The target is a TonB-dependent receptor plug domain-containing protein from Flavobacteriales.

Target sequence: MNWINSLEEVNTKGEKLKVIIEKIKTDSIISQSDITEKIVIKVNDGENVNDAINKKTKCKIVFVLIQGKVGHLLDLNQYPNYSVVLKYLTEETIDSIEILKDEKATSLYGSRAICGAVIMKSNNKKLKKLIRKSLRK

Starting minibinder sequence: SREFEELQRLARRFERIAQRNGFRNVRAEARETGGRPEIVVTVPDAEAIAPVVLLASQVFPFPFTVRAN

A model of the two together, with the target as the first chain:
Amino acid sequence: MNWINSLEEVNTKGEKLKVIIEKIKTDSIISQSDITEKIVIKVNDGENVNDAINKKTKCKIVFVLIQGKVGHLLDLNQYPNYSVVLKYLTEETIDSIEILKDEKATSLYGSRAICGAVIMKSNNKKLKKLIRKSLRK
Amino acid sequence: SREFEELQRLARRFERIAQRNGFRNVRAEARETGGRPEIVVTVPDAEAIAPVVLLASQVFPFPFTVRAN
Repeated sequence: MNWINSLEEVNTKGEKLKVIIEKIKTDSIISQSDITEKIVIKVNDGENVNDAINKKTKCKIVFVLIQGKVGHLLDLNQYPNYSVVLKYLTEETIDSIEILKDEKATSLYGSRAICGAVIMKSNNKKLKKLIRKSLRK
Repeated sequence: SREFEELQRLARRFERIAQRNGFRNVRAEARETGGRPEIVVTVPDAEAIAPVVLLASQVFPFPFTVRAN
């Protein structure tokens, strides 16, 4: 998958976070558009309609934020409240980014991570407070 | 309440699912926070957080929390 390889080539943690945040937002918008706006998928000559749909919807990159000892799945379609947390994911608040792909991702996290997983870890107490406040209401 | 008891049954079901998927000592329970029931999953160590989050996301259609001891 080209996107996760391109993420690995980004030079700094801060720039990786920008790319990650945009991917999380883009993935949620595409899924909502597929449901609410238009369900017409253009099929090129020789391309099967089911293949085009499966490429787009079957295989999602998994984004997990581990803050302290608490894990959060950053999927805005399933958990829209996390949208307000994205702006607080910065070089200062995120300690590390682990990128898992291919056999390493599936051996550690199962087939659900076949397109890759991105694990962001934080021990920043300000981020902890912001997450708790944002998810309370 | 009946809703709370349903969540407790789902939590116990998740514990069995986690065990079948190779995750030891995973506990799950329903809790009421501010009058809203939620499921809290507890794992024995931090290394299990991400894989268990992924597994739980396939079982719970609603929000949940995964925490390490």

All structures here are predicted, and every verdict on binding is computed from them rather than measured.

We begin with Leu54 to Ile, and its predicted consequence for complex formation is a gain. Leu54, on the binder's second helix, packs against the target's Val62 and Tyr109. Isoleucine keeps both and also reaches the target's Val64 and Arg112, while elsewhere the binder's Arg36 gains a hydrogen bond to the backbone of target Lys137. The two side chains are equal in size and both hydrophobic, so the benefit probably comes from shape, with the branch nearer the backbone fitting this patch better. This design becomes the current lead.

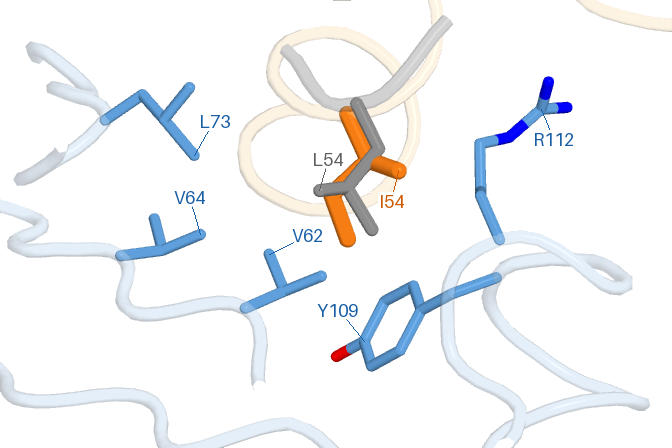
Leu54 to Ile beside the target's Val62, Val64, Tyr109 and Arg112, with the old side chain in gray, the new one in orange and target residues in blue. Each close-up shows one of several predicted models, with close polar atoms joined by dashes; the text goes by what most predictions agree on, which may be fewer bonds.

Carrying Ala50 to Arg, the design is probably a much weaker binder than the current lead. Ala50 sits one helical turn before position 54 and rests against the target's Tyr109. With arginine there, no reliable complex is predicted. A long, charged side chain is likely hard to accommodate where a methyl group lies against an aromatic ring. The mutation is dropped.

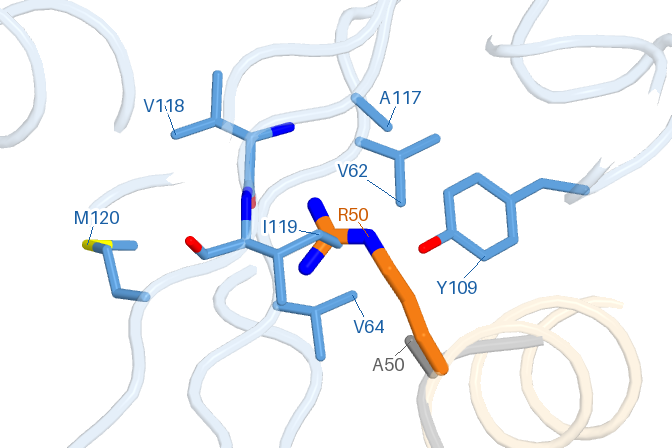
Ala50 to Arg, laid onto the earlier pose, near the target's Val62, Val64, Tyr109 and Ile119.

Introduced together, Ser57 to Ala, Pro61 to Gln and Ala68 to Met produce a predicted gain in binding. Ser57, on the second helix, only grazes the target's Leu73 and Gln78, whereas alanine packs against Leu73, a natural partner for a nonpolar group. In the following loop, Gln61 trades proline's faint contact with target Gln78 for packing on target Ile41. On the third strand, Met68 keeps the backbone hydrogen bond to target Lys69 and adds packing against it.

The binder also shifts. Its Asn21 and Leu55 engage target Arg112 and its Phe64 moves from target Tyr79 to Leu73, while its Ala50 leaves target Tyr109 and its Asn69 loses a hydrogen bond to target Lys69. We cannot credit any one mutation, and all three pass into the current lead.

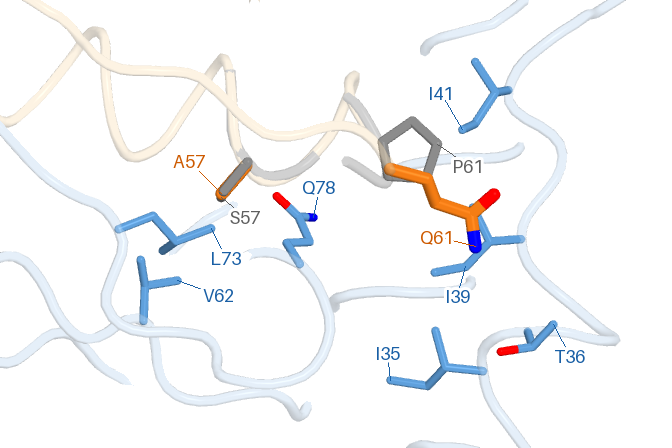
Ser57 to Ala and Pro61 to Gln, with the old binder laid onto the new pose, near the target's Ile41, Leu73 and Gln78.

With Ile49 to Ala and Phe62 to Tyr, the design is expected to be severely impaired in binding relative to the current lead. Ile49, on the second helix, packs against the target's Ile66 and Lys69, while Phe62, in a loop, has only marginal contact with target Gln78. The double mutant has no dependable placement on the target. Removing most of a hydrophobic side chain from the interface is the likelier cause, although the added hydroxyl at 62 may contribute. Neither mutation is kept.

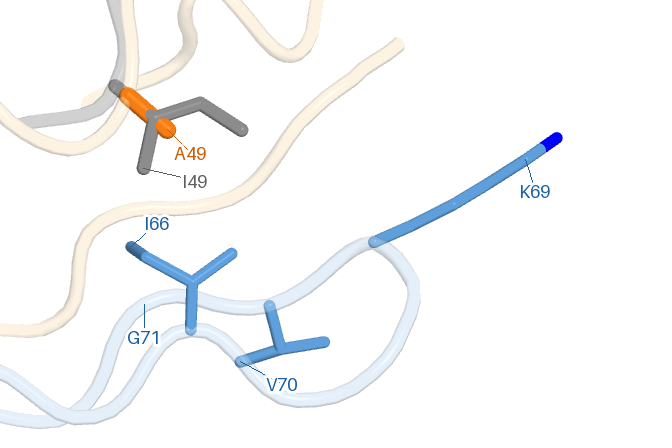
Ile49 to Ala beside the target's Ile66, Lys69, Val70 and Gly71.

Predicted affinity after Ile49 to Asp is sharply reduced. Here position 49 changes alone, and its packing on the target's Ile66 and Lys69 gives way to an uncertain complex. One might hope for a salt bridge with the lysine, but lysine also offers a hydrocarbon stem, and Ile66 is wholly nonpolar. Both this result and the alanine result fit a site that needs hydrophobic bulk. Ile49 stays.

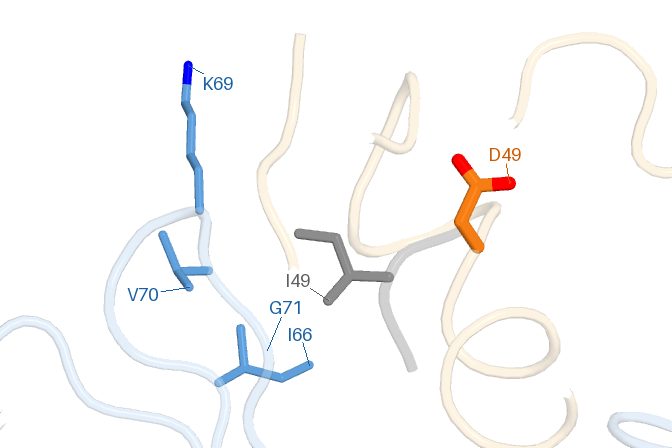
Ile49 to Asp, laid onto the earlier pose, beside the target's Ile66, Lys69, Val70 and Gly71.

The model says that Arg36 to Lys, Phe64 to Trp and Arg67 to Lys together weaken the interface. On the second strand, Lys36 loses arginine's hydrogen bond to the backbone of target Lys137. On the third, Trp64 packs on and hydrogen bonds to target Tyr79, as phenylalanine's backbone already bonded to it, but gives up target Leu73. Lys67 packs on target Val70 just as arginine does.

The binder moves, restoring its Ala50 to target Tyr109 but separating its Leu55, Ala57 and Phe60 from the target's Arg112, Leu73 and Gln78, respectively. Even conservative substitutions can rearrange an interface, and here the losses apparently outweigh the gains. The current lead stands.

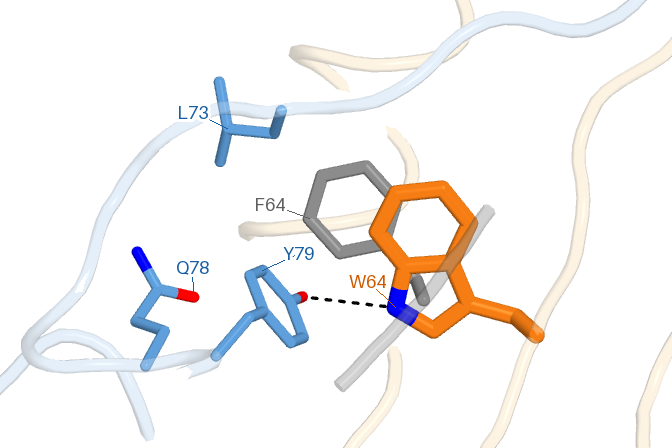
Phe64 to Trp beside the target's Leu73, Gln78 and Tyr79.

For Ala50 to Gly with Ile54 to Trp, the computed consequence for complex formation is a gain. Ile54 contacts the target's Val62, Tyr109 and Arg112. Tryptophan spreads across the target's Lys60, Val62, Leu73 and Tyr109, and hydrogen bonds to the backbone of Tyr109. Its indole suits such a site by combining a broad nonpolar face with a hydrogen bond donor. Ala50, which in the current lead packs on target Ile119, becomes a glycine that just brushes the target's Val64, Ile66 and Tyr109.

As the binder resettles, its Pro51 gains target Leu108 and its Ala57 engages target Gln78 and Tyr79. Its Asn21 and Leu55 release target Arg112, and its Val53 releases target Leu73. Glycine may let the helix settle in a way that accommodates the larger ring, but neither mutation is tested alone. Both join the current lead.

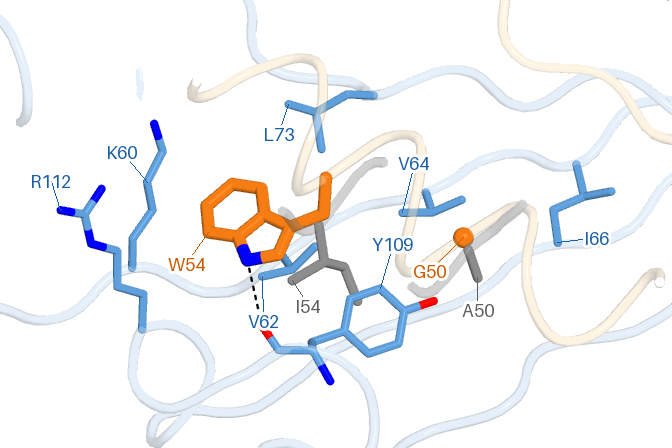
Ile54 to Trp and Ala50 to Gly among the target's Lys60, Val62, Val64, Ile66, Leu73 and Tyr109.

Carrying Phe23 to Tyr and Pro51 to Asn, the design probably binds far more weakly than the current lead. Phe23, in a loop, only skims the target's Leu108, whereas Pro51, on the second helix, packs against both Leu108 and Tyr109. The mutant yields no convincing complex. Asparagine puts a polar amide where a compact hydrocarbon ring meets two hydrophobic neighbors, making it the more plausible cause. Both mutations are discarded.

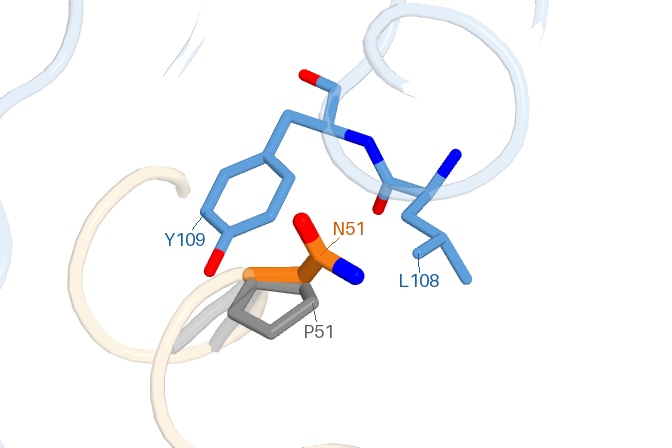
Pro51 to Asn, laid onto the earlier pose, beside the target's Leu108 and Tyr109.

Introduced into the current lead, Trp54 to Met, Gln58 to Tyr and Val66 to Met produce a large predicted loss in binding. Methionine at 54 lacks the indole's flat surface and its donor. One turn along the helix, tyrosine replaces a glutamine that hydrogen bonds to target Arg112. Val66, on the third strand, pairs its backbone with target Gly71, and methionine favors strand geometry less than valine does. With no well-defined complex to inspect, we cannot divide the blame, and none of the three is retained.

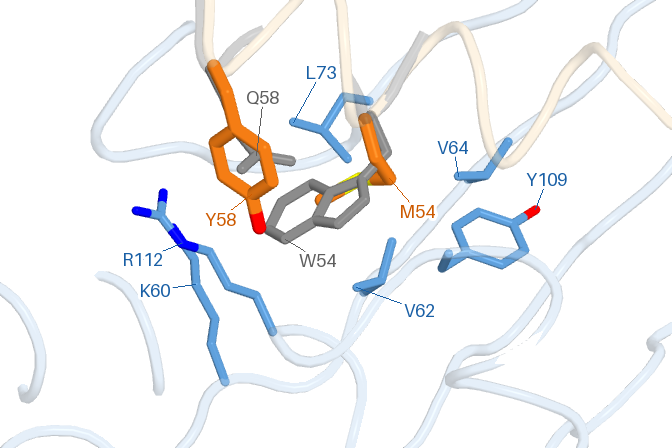
Trp54 to Met and Gln58 to Tyr, laid onto the earlier pose, near the target's Lys60, Val62, Leu73, Tyr109 and Arg112.

With Gly50 to Ile, Trp54 to Leu and Asn69 to Glu, the design is predicted to be greatly impaired in binding. Gly50 and the terminal Asn69 make only light contacts, the latter with target Lys69, while Trp54 packs extensively. The mutant's position on the target is uncertain. Leucine is tolerated at 54 in the starting design, so its presence alone is an incomplete explanation. Isoleucine at 50 may crowd the helix against the target just as the tryptophan's contacts are removed. The current lead is unchanged.

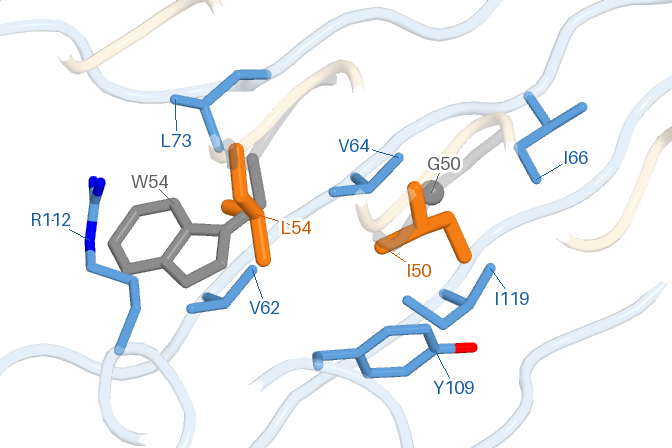
Trp54 to Leu and Gly50 to Ile among the target's Val62, Val64, Ile66, Leu73 and Tyr109.

Expected affinity after Phe23 to Tyr, Glu38 to Arg and Phe60 to Ser is essentially unchanged. Tyr23 turns a glancing contact into a hydrogen bond with the backbone of target Leu108, and Ser60, also in a loop, goes from a faint contact to a backbone hydrogen bond with target Gln78. Position 38, on the second strand, has no consistent target contact with either charge. Elsewhere, the binder's Arg36 bonds to the backbone of target Arg136, and its Phe64 stops packing on target Tyr79.

New hydrogen bonds need not bring a net benefit, and these mutations are not adopted. Notice, though, that Tyr23 is tolerated here, which strengthens the case against Asn51 in the earlier pair.

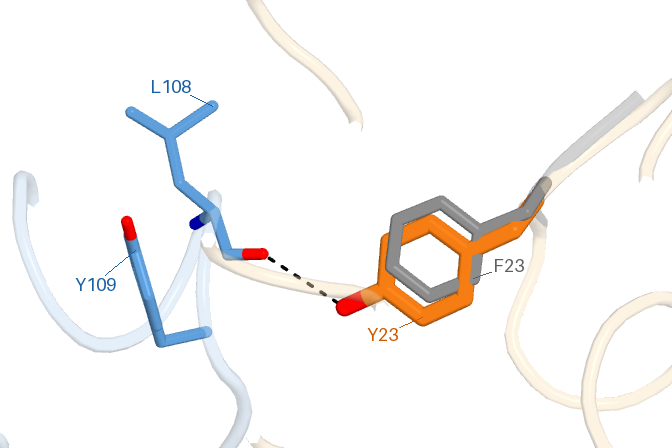
Phe23 to Tyr beside the target's Leu108 and Tyr109.

According to the model, Pro51 to Phe with Trp54 to Phe greatly weakens the interface. Both original residues pack on the target's Tyr109, and no credible complex emerges once they are replaced. Phenylalanine at 54 remains aromatic, but its side chain cannot donate a hydrogen bond, and at 51 it is much bulkier than proline. Either change could be responsible, and neither is kept.

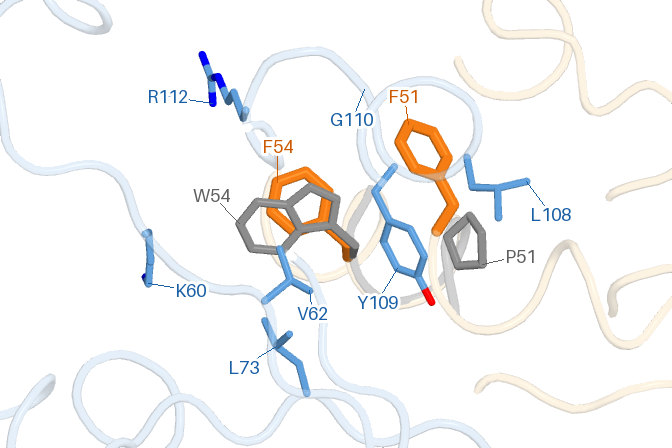
Trp54 to Phe and Pro51 to Phe, laid onto the earlier pose, near the target's Lys60, Val62, Leu73, Leu108 and Tyr109.

For Val66 to Tyr with Arg67 to Gln, the predicted consequence for complex formation is a heavy loss. In the current lead, Val66 pairs its backbone with target Gly71 and Arg67 packs on target Val70, but the mutant finds no reliable placement. Tyrosine can make the same backbone bond in principle, so the old contacts do not fully explain the result. A bulkier side chain at 66 or a shorter one at 67 may disturb how the strands meet. Both original residues stay.

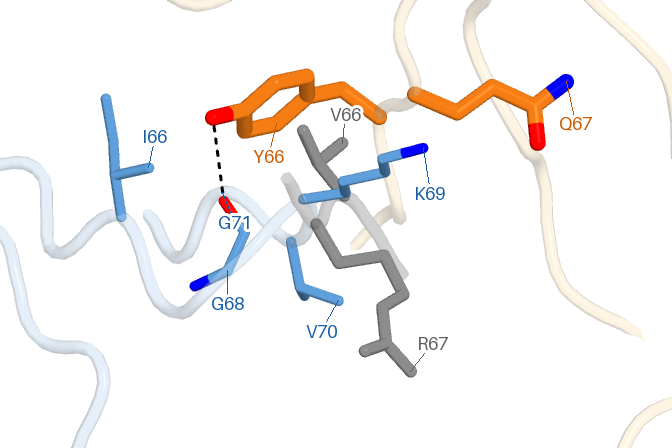
Val66 to Tyr and Arg67 to Gln beside the target's Ile66, Lys69, Val70 and Gly71.

Carrying Pro51 to Trp alone, the design is probably a far weaker binder than the current lead. Proline's packing against the target's Leu108 and Tyr109 gives way to a poorly defined complex. Since polar asparagine and large aromatics all appear in unfavorable designs, we can infer a need for proline's compact shape or its constraint on the backbone. The mutation is set aside.

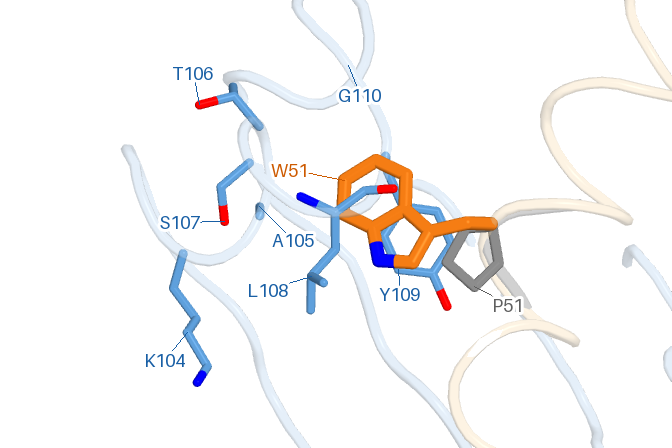
Pro51 to Trp, laid onto the earlier pose, beside the target's segment from Lys104 to Gly110.

Introduced together, Trp54 to Lys and Arg67 to Ile produce a large computed loss in binding, and no trustworthy complex remains. Lysine puts a positive charge where the indole lies against the target's Val62, Leu73 and Tyr109, close to the like charge of target Lys60. That seems the likelier problem, although isoleucine also replaces the long arginine that packs on target Val70. Neither is carried forward.

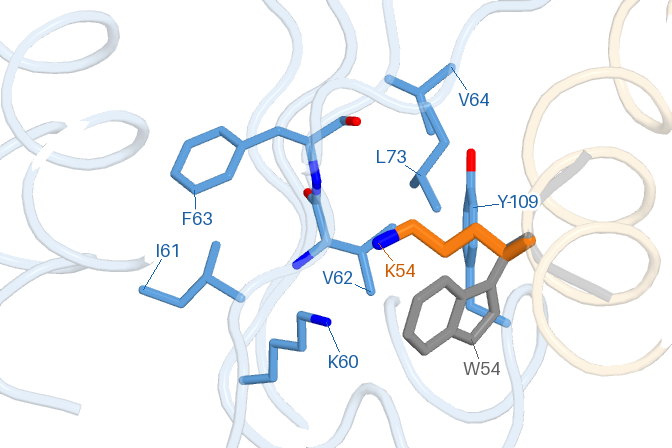
Trp54 to Lys, laid onto the earlier pose, near the target's Lys60, Val62, Val64, Leu73 and Tyr109.

With Pro51 to Leu, the design is expected to be severely impaired in binding relative to the current lead. Leucine looks like a reasonable partner for the target's Leu108 and Tyr109, yet it too leaves the complex unresolved. Hydrophobicity alone is evidently insufficient. Proline's ring probably supplies both a close fit and a restraint on the helix backbone that the replacements lack. Pro51 stays.

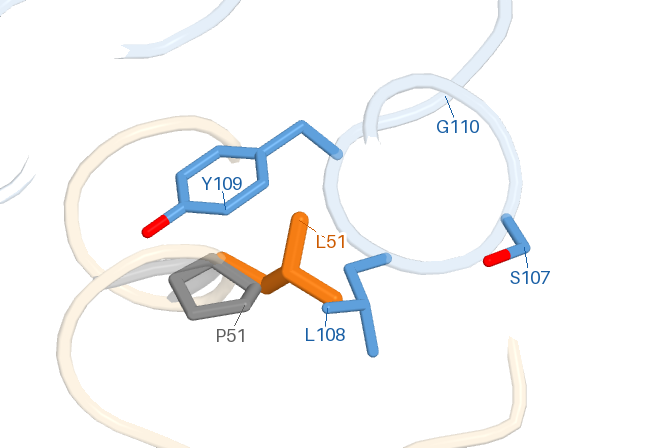
Pro51 to Leu, laid onto the earlier pose, beside the target's Ser107, Leu108, Tyr109 and Gly110.

The best design overall differs from the start by Ala50 to Gly, Leu54 to Trp, Ser57 to Ala, Pro61 to Gln and Ala68 to Met. Its interface is modelled with confidence, and it is predicted to bind far better than the starting design.

Final sequence: SREFEELQRLARRFERIAQRNGFRNVRAEARETGGRPEIVVTVPDAEAIGPVVWLAAQVFQFPFTVRMN

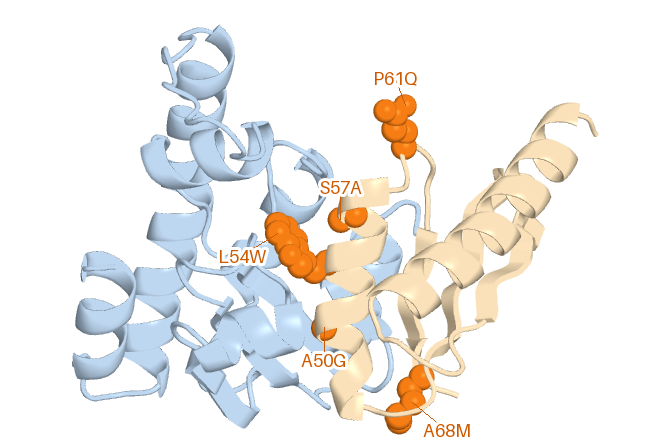
The final complex, with the target in pale blue, the binder in pale orange and the side chains that differ from the start as orange spheres.

For this target, the predictions favor a closely fitted, largely nonpolar helix beside a strand that pairs with the target's backbone. On the binder's helix, they favor hydrophobic bulk at 49 against target Ile66 and Lys69, a very small residue at 50, and proline at 51 against target Leu108 and Tyr109. At 54, tryptophan, accompanied by Gly50, covers the patch around target Val62, Leu73 and Tyr109 and adds a hydrogen bond. Val53 packs on the target's Val64, Gly71 and His72, Ala57 meets its Gln78 and Tyr79, and Gln58 bonds to its Arg112. On the binder's strand, Val66 and Met68 pair with target Gly71 and Lys69, while Phe64 and Arg67 pack on target Tyr79 and Val70.

The predictions argue most clearly against aspartate at 49, arginine at 50 and replacing Pro51. They also discourage replacing Trp54, Val66 or Arg67, though that evidence comes only from combined mutations. Binder positions 23, 38 and 60 appear more forgiving, with no net gain from the substitutions tried.